Designing a minibinder against a Eubacteriales DNA-binding domain

The target is a DNA-binding domain-containing protein from Eubacteriales bacteria, or possibly one domain of it. The site is a surface of helices and loops with both hydrophobic and charged side chains.

Target sequence: MQKPINSIEVESVLKNISQSLILKRTVEKVQSLFNTNLSFNSSPVQDEKYWLPKLKTILQKLGIIGEIGSKDIITIINYMMENGETLENSTLNELCSKFTDNPKSMEQRMRRAANTGMINLANLGLEDYSNDVFTEYSTNLYNFEQVRKEMDYIRGKSCKHGNVKIKNFLNSIMLYIQD

The starting binder has three helices and 77 residues: SSPEEEGKRFLLRLMRWLFRKFKKSSDVELIRRVVDIFSDLVQEPEFRNMASFLRRNAERVLRRAERRARRRGGGSQ

Computed backbone of the complex, before any changes:
């Protein structure tokens, strides 16, 4: 049985909203839904950082949690989650500029970390094609063609590395942690 | 942070919170009504930054709920 939404919790949080006509109308519509006998026995709406453990687990399983660029990835993902921003609305340079006077360096650190993660996945796949981390992350977080290209490089069948686009990697993480 | 910006952040958190609570739900009608409410909201210029979040999550949550409702109500013929 579904846990119903606690209308008292919703009402108390809604009282703290600054007033605009649009916000007021939306609040009224949401409140009307809870008059249909729905009550949740759960945390307030401010149970916010549910994604952070998921994000850290991803970075750990990719073997990059210790990279400086992984701290940068956490910073950018957390900012986008907290503010409802996406790389559809803002460039990565614009987002990084909020945290450093050298956003290009921050972007490069993140790109290096993401690339290391792809190399680590390629090695896992070469050891065991059915490895759970490889099968789940090589398509969900990366372009699988690029992971295979990196695998071919590691095996000596190609002179070229796989390529990682940091914007696509960050977008994939955003989707993955919200599932 | 301005009161208006605080309100936008609250609505984003409310939307996320509701969709997380619906993750395993089969109540398609309730979910659809919630989606409709936020669909109207993101049409307003000041809330359009939430539109990609709504689109990505609403379609997924609705499809999962519809499948669950079909399994629970789908008697064999």
């Amino acid at each position: 049985m579904q846990k119903p939404i606690n209308s008292i919790e919703v009402e108390s949080v809604l009282k703290n909203i600054s007033q605009s006509l649009i916000l007021k109308r939306t609040v009224e519509k949401v409140q009307s839904l809870f008059n249909t006998n729905l009550s949740f026995n759960s945390s307030p709406v401010q149970d916010e950082k549910y994604w952070l453990p998921k994000l850290k687990t991803i970075l750990q399983k990719l073997g990059i949690i210790g990279e400086i660029g992984s701290k940068d990835i956490i910073t950018i993902i957390n900012y986008m989650m907290e503010n409802g921003e996406t790389l559809e609305n803002s460039t990565l340079n614009e987002l990084c500029s909020k945290f450093t006077d050298n956003p290009k360096s921050m972007e490069q650190r993140m790109r290096r970390a993401a690339n290391t993660g792809m190399i680590n996945l390629a090695n896992l796949g070469l050891e065991d094609y059915s490895n759970d981390v490889f099968t789940e992350y090589s398509t969900n977080l990366y372009n699988f063609e690029q992971v295979r290209k990196e695998m071919d490089y590691i095996r000596g069948k190609s002179c070229k590395h796989g390529n990682v686009k940091i914007k696509n990697f960050l977008n994939s993480i955003m989707l993955y942690i919200q599932d | 942070s301005s009161p208006e910006e605080e309100g936008k952040r609250f609505l984003l958190r409310l939307m996320r919170w509701l969709f997380r609570k619906f993750k395993k739900s089969s109540d398609v009608e309730l979910i659809r009504r919630v989606v409709d409410i936020f669909s109207d909201l993101v049409q307003e210029p000041e809330f359009r930054n939430m539109a990609s979040f709504l689109r990505r999550n609403a379609e997924r949550v609705l499809r999962r709920a519809e499948r669950r409702a079909r399994r629970r109500g789908g008697g064999s013929q």

Every structure and every change in binding described here is computed, not measured. Each trial is made on the best design so far, the incumbent, and compared with it. Residues belong to the binder unless assigned to the target.

1. Would L11→Y, K24→L and F47→L make predicted binding weaker or stronger? L11 in helix 1 rests on target L23 and T26, loop residue F47 meets target I22 and L23, and K24 has no steady partner. Probably neither; it is roughly equal. Y11 keeps target L23, while L47 only grazes it. The binder shifts, losing two salt bridges but bringing W17 onto target F34, so gains may offset losses. The starting design stays.

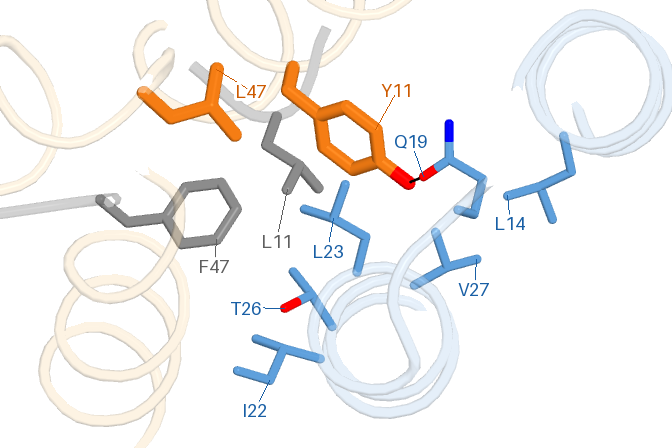
L11→Y and F47→L near target I22, L23 and T26, with old side chains gray, new ones orange and target residues blue. These views use one predicted model apiece and draw its polar contacts as dashes; the discussion ignores those that don't recur across predictions.

2. With F10→L, R13→L and E46→D, would the modelled hold be firmer? In helix 1, F10 lies against target V45 and R13 pairs with target E48, while loop residue E46 brushes target I22. No, it is less firm, and no reliable pose emerges. Leucine cannot form arginine's salt bridge and offers less surface than phenylalanine; either loss could matter.

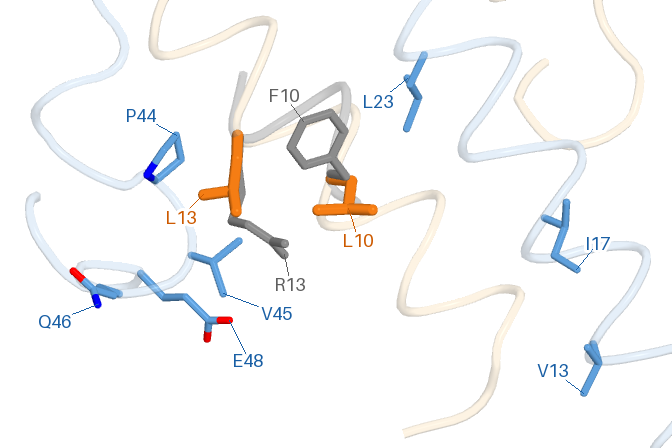
F10→L and R13→L near target L23, V45 and E48.

3. If F19→Y, F47→Y and N57→H were made, would binding suffer? F19 in helix 1 has no steady partner, F47 covers target I22 and L23, and N57 in helix 3 just reaches target Q178. No, predicted binding improves. In a shifted pose, Y19 meets target L175 and Q178 and H57 also meets target L175, although Y47 makes only glancing contact. Better coverage of the target's last helix may explain the gain. All three replacements enter the incumbent.

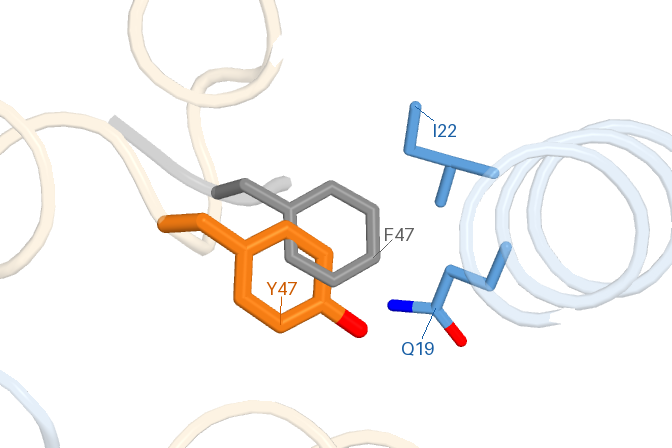
F47→Y near target Q19 and I22, with the old binder overlaid on the new pose.

4. Do F10→V, L14→Y and H57→F loosen the hold? F10 now touches target L23, F40 and V45, nearby L14 sits on target V27 and V30, and H57 on target L175. Yes, the predicted hold is greatly reduced, with no dependable pose. Valine may leave a gap, and tyrosine may crowd a hydrophobic patch that accommodates leucine.

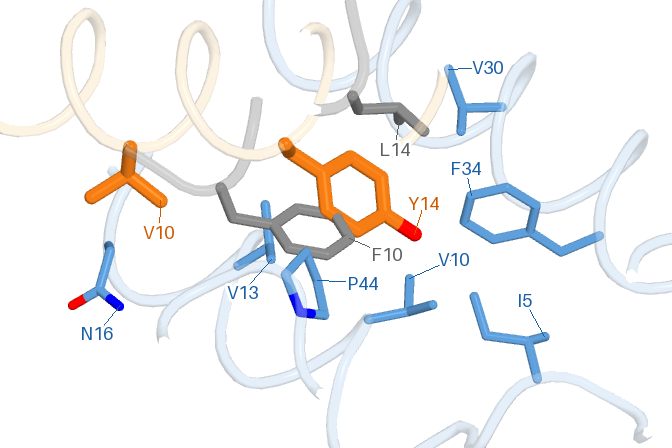
L14→Y and F10→V near target V30, F34 and P44.

5. Before R16→K and R33→T go on an order sheet, do they hurt binding? R16 in helix 1 hydrogen-bonds to the backbone of target M81 and lies against target M81 and Q178; R33 in helix 2 rests on target L33. Yes, binding is expected to suffer. K16 keeps the backbone bond but loses target Q178, and T33 still touches target L33. Charge alone may not substitute for arginine's reach and broad tip.

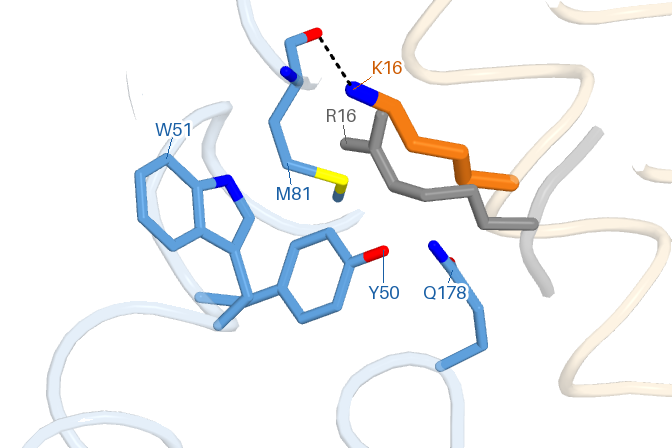
R16→K near target Y50, M81 and Q178.

6. Would K24→E, E44→F and S52→T weaken binding or strengthen it? In the loops, K24 now forms a salt bridge with target D179 and E44 lies on target I22; S52 in helix 3 skims target E88. Weaken it, the prediction suggests. F44 adds contact with target L23, but neither E24 nor K23 pairs with target D179. Reversing a charge beside the target's acidic end plausibly outweighs the extra packing.

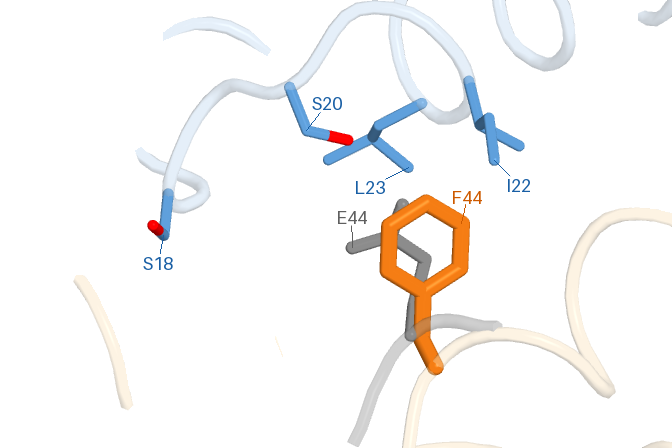
E44→F near target I22 and L23.

7. With R33→L and L41→N in helix 2, would the binder hold more firmly? R33 touches target L33, and L41 touches target I22. No, it is predicted to hold far less firmly, and its placement is uncertain. Polar asparagine is probably a poor partner for isoleucine, though losing the arginine may also contribute.

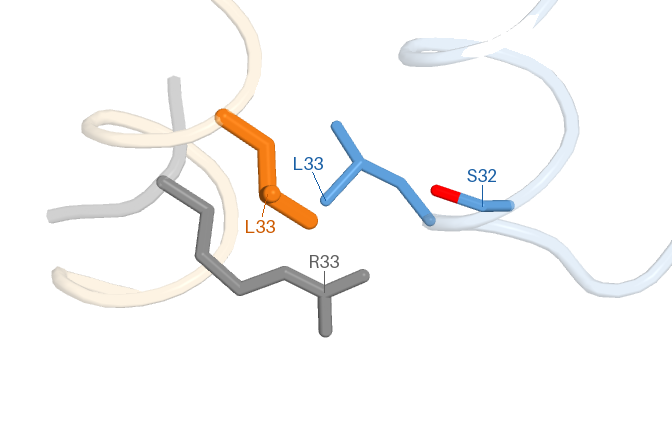
R33→L near target S32 and L33, with the variant overlaid on the earlier pose.

8. If G7→A, L11→M and M50→T were made, would binding suffer? G7 in helix 1 grazes target L23, L11 covers target L23 and T26, and M50 in helix 3 lies against target G84, bonding backbone to backbone. No, computed binding improves. M11 extends its coverage to target I22, T50 hydrogen-bonds to the backbone of target G84, and A7 adds little contact. Flexible methionine may fit the hydrophobic surface better, and alanine may steady the helix. The incumbent takes all three.

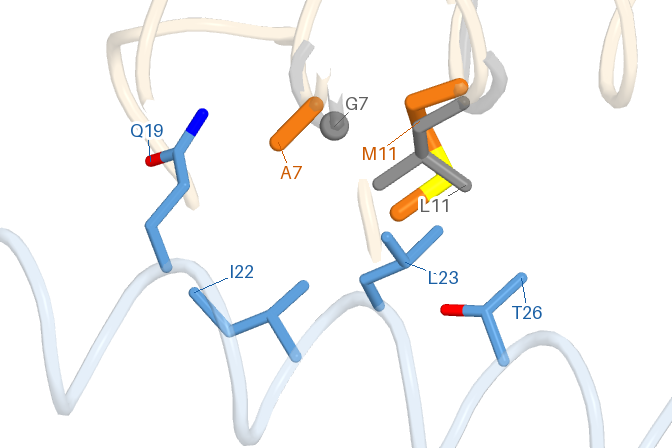
L11→M and G7→A near target I22, L23 and T26.

9. Do F38→L, T50→M and F53→I reduce the hold? F38 in helix 2 has no steady target contact, T50 bonds to target G84, and F53 in helix 3 covers target T86, M174 and L175. Yes, the modelled hold falls sharply. M50 loses the bond, and I53 sits against target T86 and E88, away from the hydrophobic pair. L38 remains off the interface but could alter the binder's own packing. The cause cannot be pinned on one replacement.

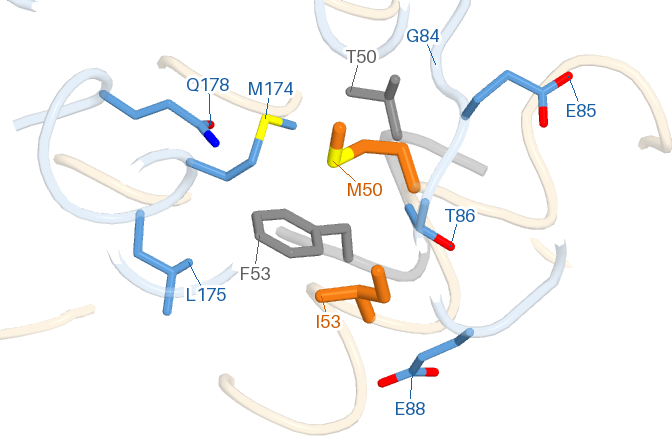
F53→I and T50→M near target G84, T86, E88 and L175.

10. Before ordering L18→D, K21→E and Y47→F, should we expect harm? In helix 1, L18 rests on target V30 and K21 has no steady partner; Y47 now lies on target I22. Yes, predicted binding suffers badly, and no trustworthy pose remains. A likely reason is the cost of burying aspartate's charge against valine.

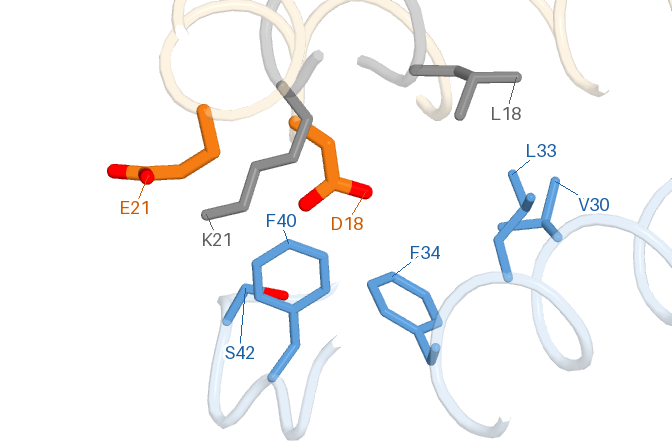
L18→D and K21→E near target V30, F34 and F40, with the variant overlaid on the earlier pose.

11. Would R16→Y, F22→Y and F53→H give weaker or stronger binding? R16 engages target M81 and Q178, F22 in helix 1 meets target L33, and F53 covers target T86, M174 and L175. Weaker, by the prediction. Y16 retains only target Q178, Y22 has no steady partner, and H53 leaves the hydrophobic pair while hydrogen-bonding to target E88. That new bond apparently cannot repay the losses.

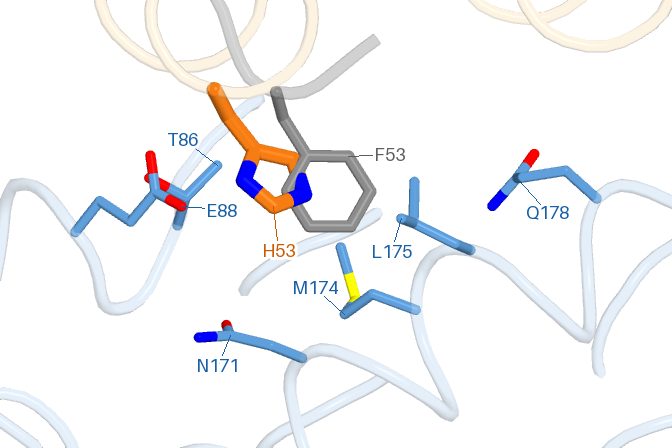
F53→H near target T86, E88, M174 and L175.

12. With L18→K and F53→L, would the hold be firmer? L18 contacts target V30, while F53 contacts target T86, M174 and L175. No, the computed hold is much weaker, with no reliable pose. Both charges at position 18 have now accompanied large losses, suggesting that it needs a nonpolar side chain, although neither was tested alone.

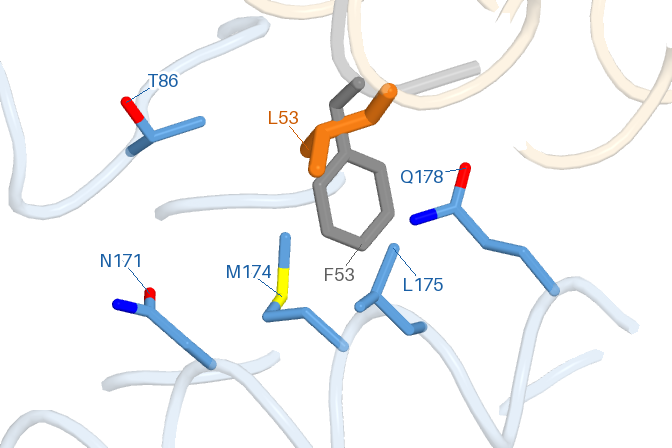
F53→L near target T86, M174 and L175.

13. If E4→I, F53→K and L54→V were made, would binding suffer? E4 in helix 1 hydrogen-bonds to target N16, F53 lies on target T86, M174 and L175, and its neighbor L54 brushes target Q178. Yes, predicted binding suffers severely, leaving the pose uncertain. Lysine may bring charge too close to a hydrophobic surface, and valine is less suited to a helix than leucine.

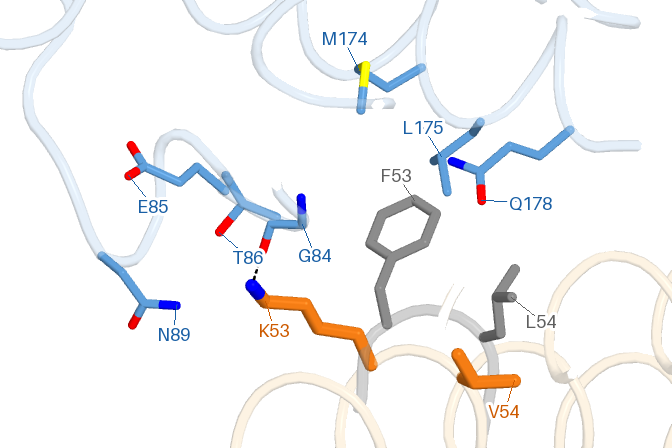
F53→K and L54→V near target T86, M174, L175 and Q178.

14. Do F53→I and V61→A, both in helix 3, reduce the hold? F53 touches target T86, M174 and L175, whereas V61 has no steady target contact. No, the predicted hold becomes much firmer. I53 settles on target L175 and Q178, while R16 gains packing with target Y50 and a hydrogen bond to target Q178. A61 stays off the interface. Since isoleucine also appeared in trial 9, its value seems to depend on its surroundings, perhaps T50, F38 or A61. Both replacements join the incumbent.

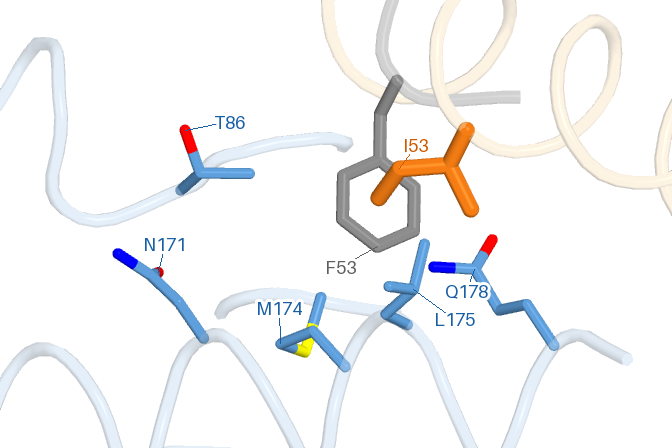
F53→I near target T86, L175 and Q178.

15. Before R16→V, R20→L and D27→Y are ordered, do they hurt binding? R16 contacts target Y50, M81 and Q178, R20 one turn along lies on target Y50, and loop residue D27 grazes target N37. Yes, expected binding drops steeply, and no dependable pose is found. Valine and leucine lack arginine's length and hydrogen-bonding groups, which probably matter at this partly polar surface.

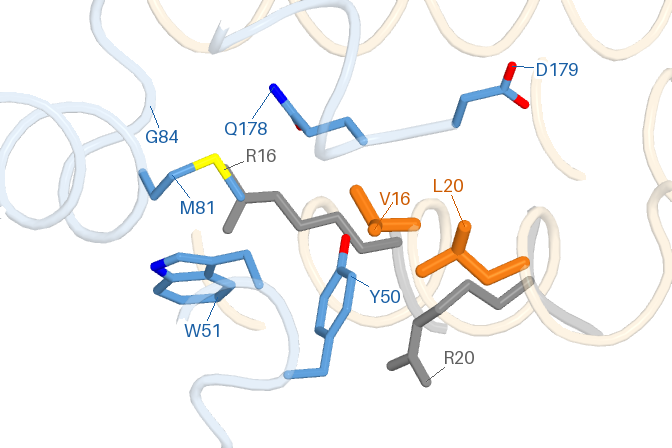
R16→V and R20→L near target Y50, M81 and Q178, with the variant overlaid on the earlier pose.

16. Would R9→N and E44→D make binding weaker or stronger? R9 in helix 1 only skims target E82 and N83, and E44 rests on target I22. Far weaker in the prediction, with an uncertain pose. These modest contacts do not explain so large a loss.

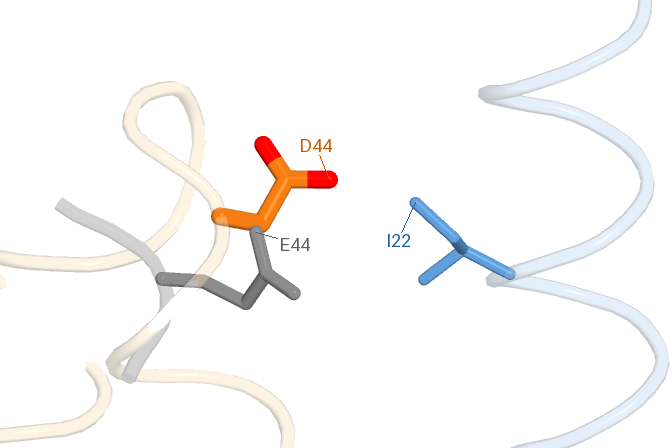
E44→D near target I22.

17. With R33→Y and H57→Q, would the binder hold more firmly? R33 now hydrogen-bonds to target S32 and T36 and lies on target L33. H57 touches target L175 and D179, bonding to the former's backbone. No, the modelled hold is less firm. Y33 keeps target L33 but trades its two bonds for one to the backbone of target K29. Q57 keeps its bond but loses packing on target L175. M11 also leaves target L23 and T26, suggesting a poorer fit beyond the replaced positions.

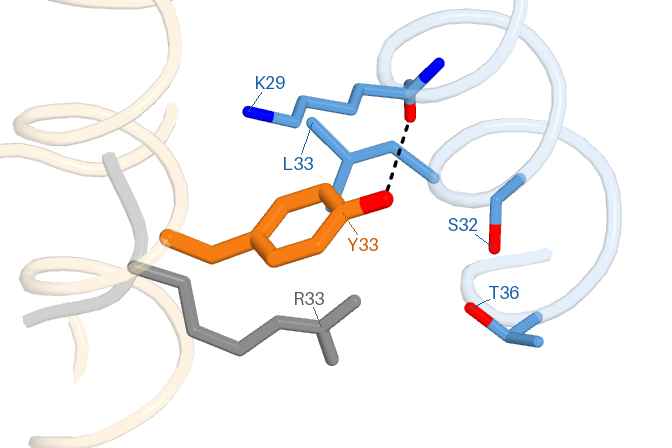
R33→Y near target K29, S32, L33 and T36.

18. If F10→Q, N49→K and I53→F were made, would binding suffer? F10 touches target L23, N49 in helix 3 rests on target T86 and bonds to target N89, and I53 meets target L175 and Q178. Yes, predicted binding suffers greatly. Q10 still touches target L23, K49 pairs with target E85, and F53 exchanges target Q178 for T86. Y19 loses target D179. Polar glutamine against leucine and a poorer fit at the target's last helix may outweigh the new salt bridge.

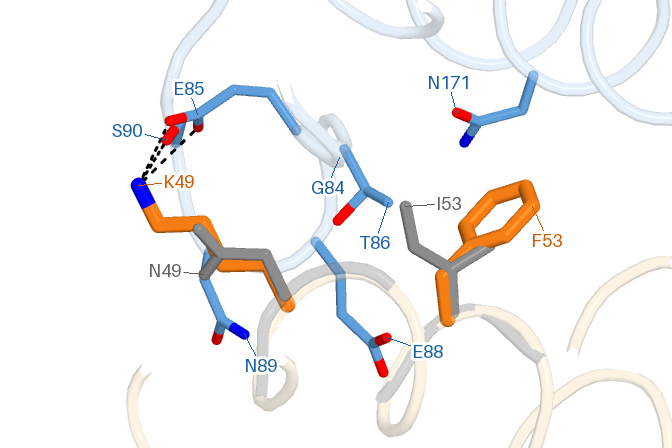
I53→F and N49→K near target E85, T86 and N89, with the old binder overlaid on the new pose.

The best design overall comes from trial 14 and is predicted to bind far better than the start, with a confidently modelled interface. It carries G7→A, L11→M, F19→Y, F47→Y, M50→T, F53→I, N57→H and V61→A.

Final sequence: SSPEEEAKRFMLRLMRWLYRKFKKSSDVELIRRVVDIFSDLVQEPEYRNTASILRRHAERALRRAERRARRRGGGSQ

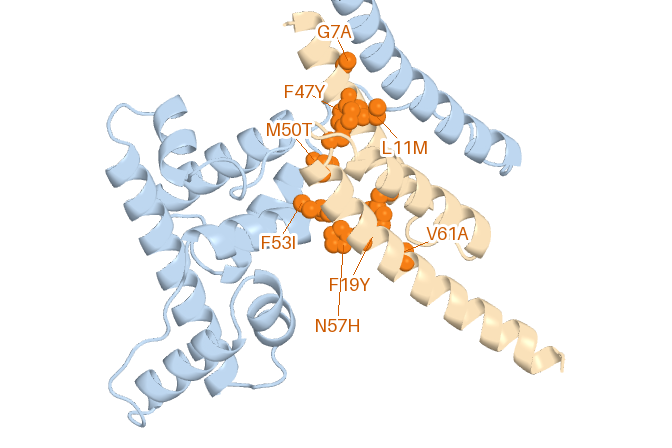
The final complex, with the target pale blue, the binder pale orange and side chains that differ from the start as orange spheres.

What does this target want? Replacements always came in groups, so preferences at single positions are inferences. The predictions favor a hydrophobic face on helix 1: F10 and M11 around target L23, L14 and L18 on target V30, W17 on target F34, and F22 on target L33. Beside it they favor long, hydrogen-bonding arginines, with R16 reaching target M81 and Q178 and R33 reaching target S32 and T36.

At the target's last helix and acidic end, the predictions favor compact, hydrophobic I53, alongside T50 and A61, and the polar rings of Y19 and H57. They disfavor charge at position 18, smaller or polar residues at 10, acid at 24, and removing either arginine. A new salt bridge or hydrogen bond is not enough, in these models, when the surrounding fit is lost.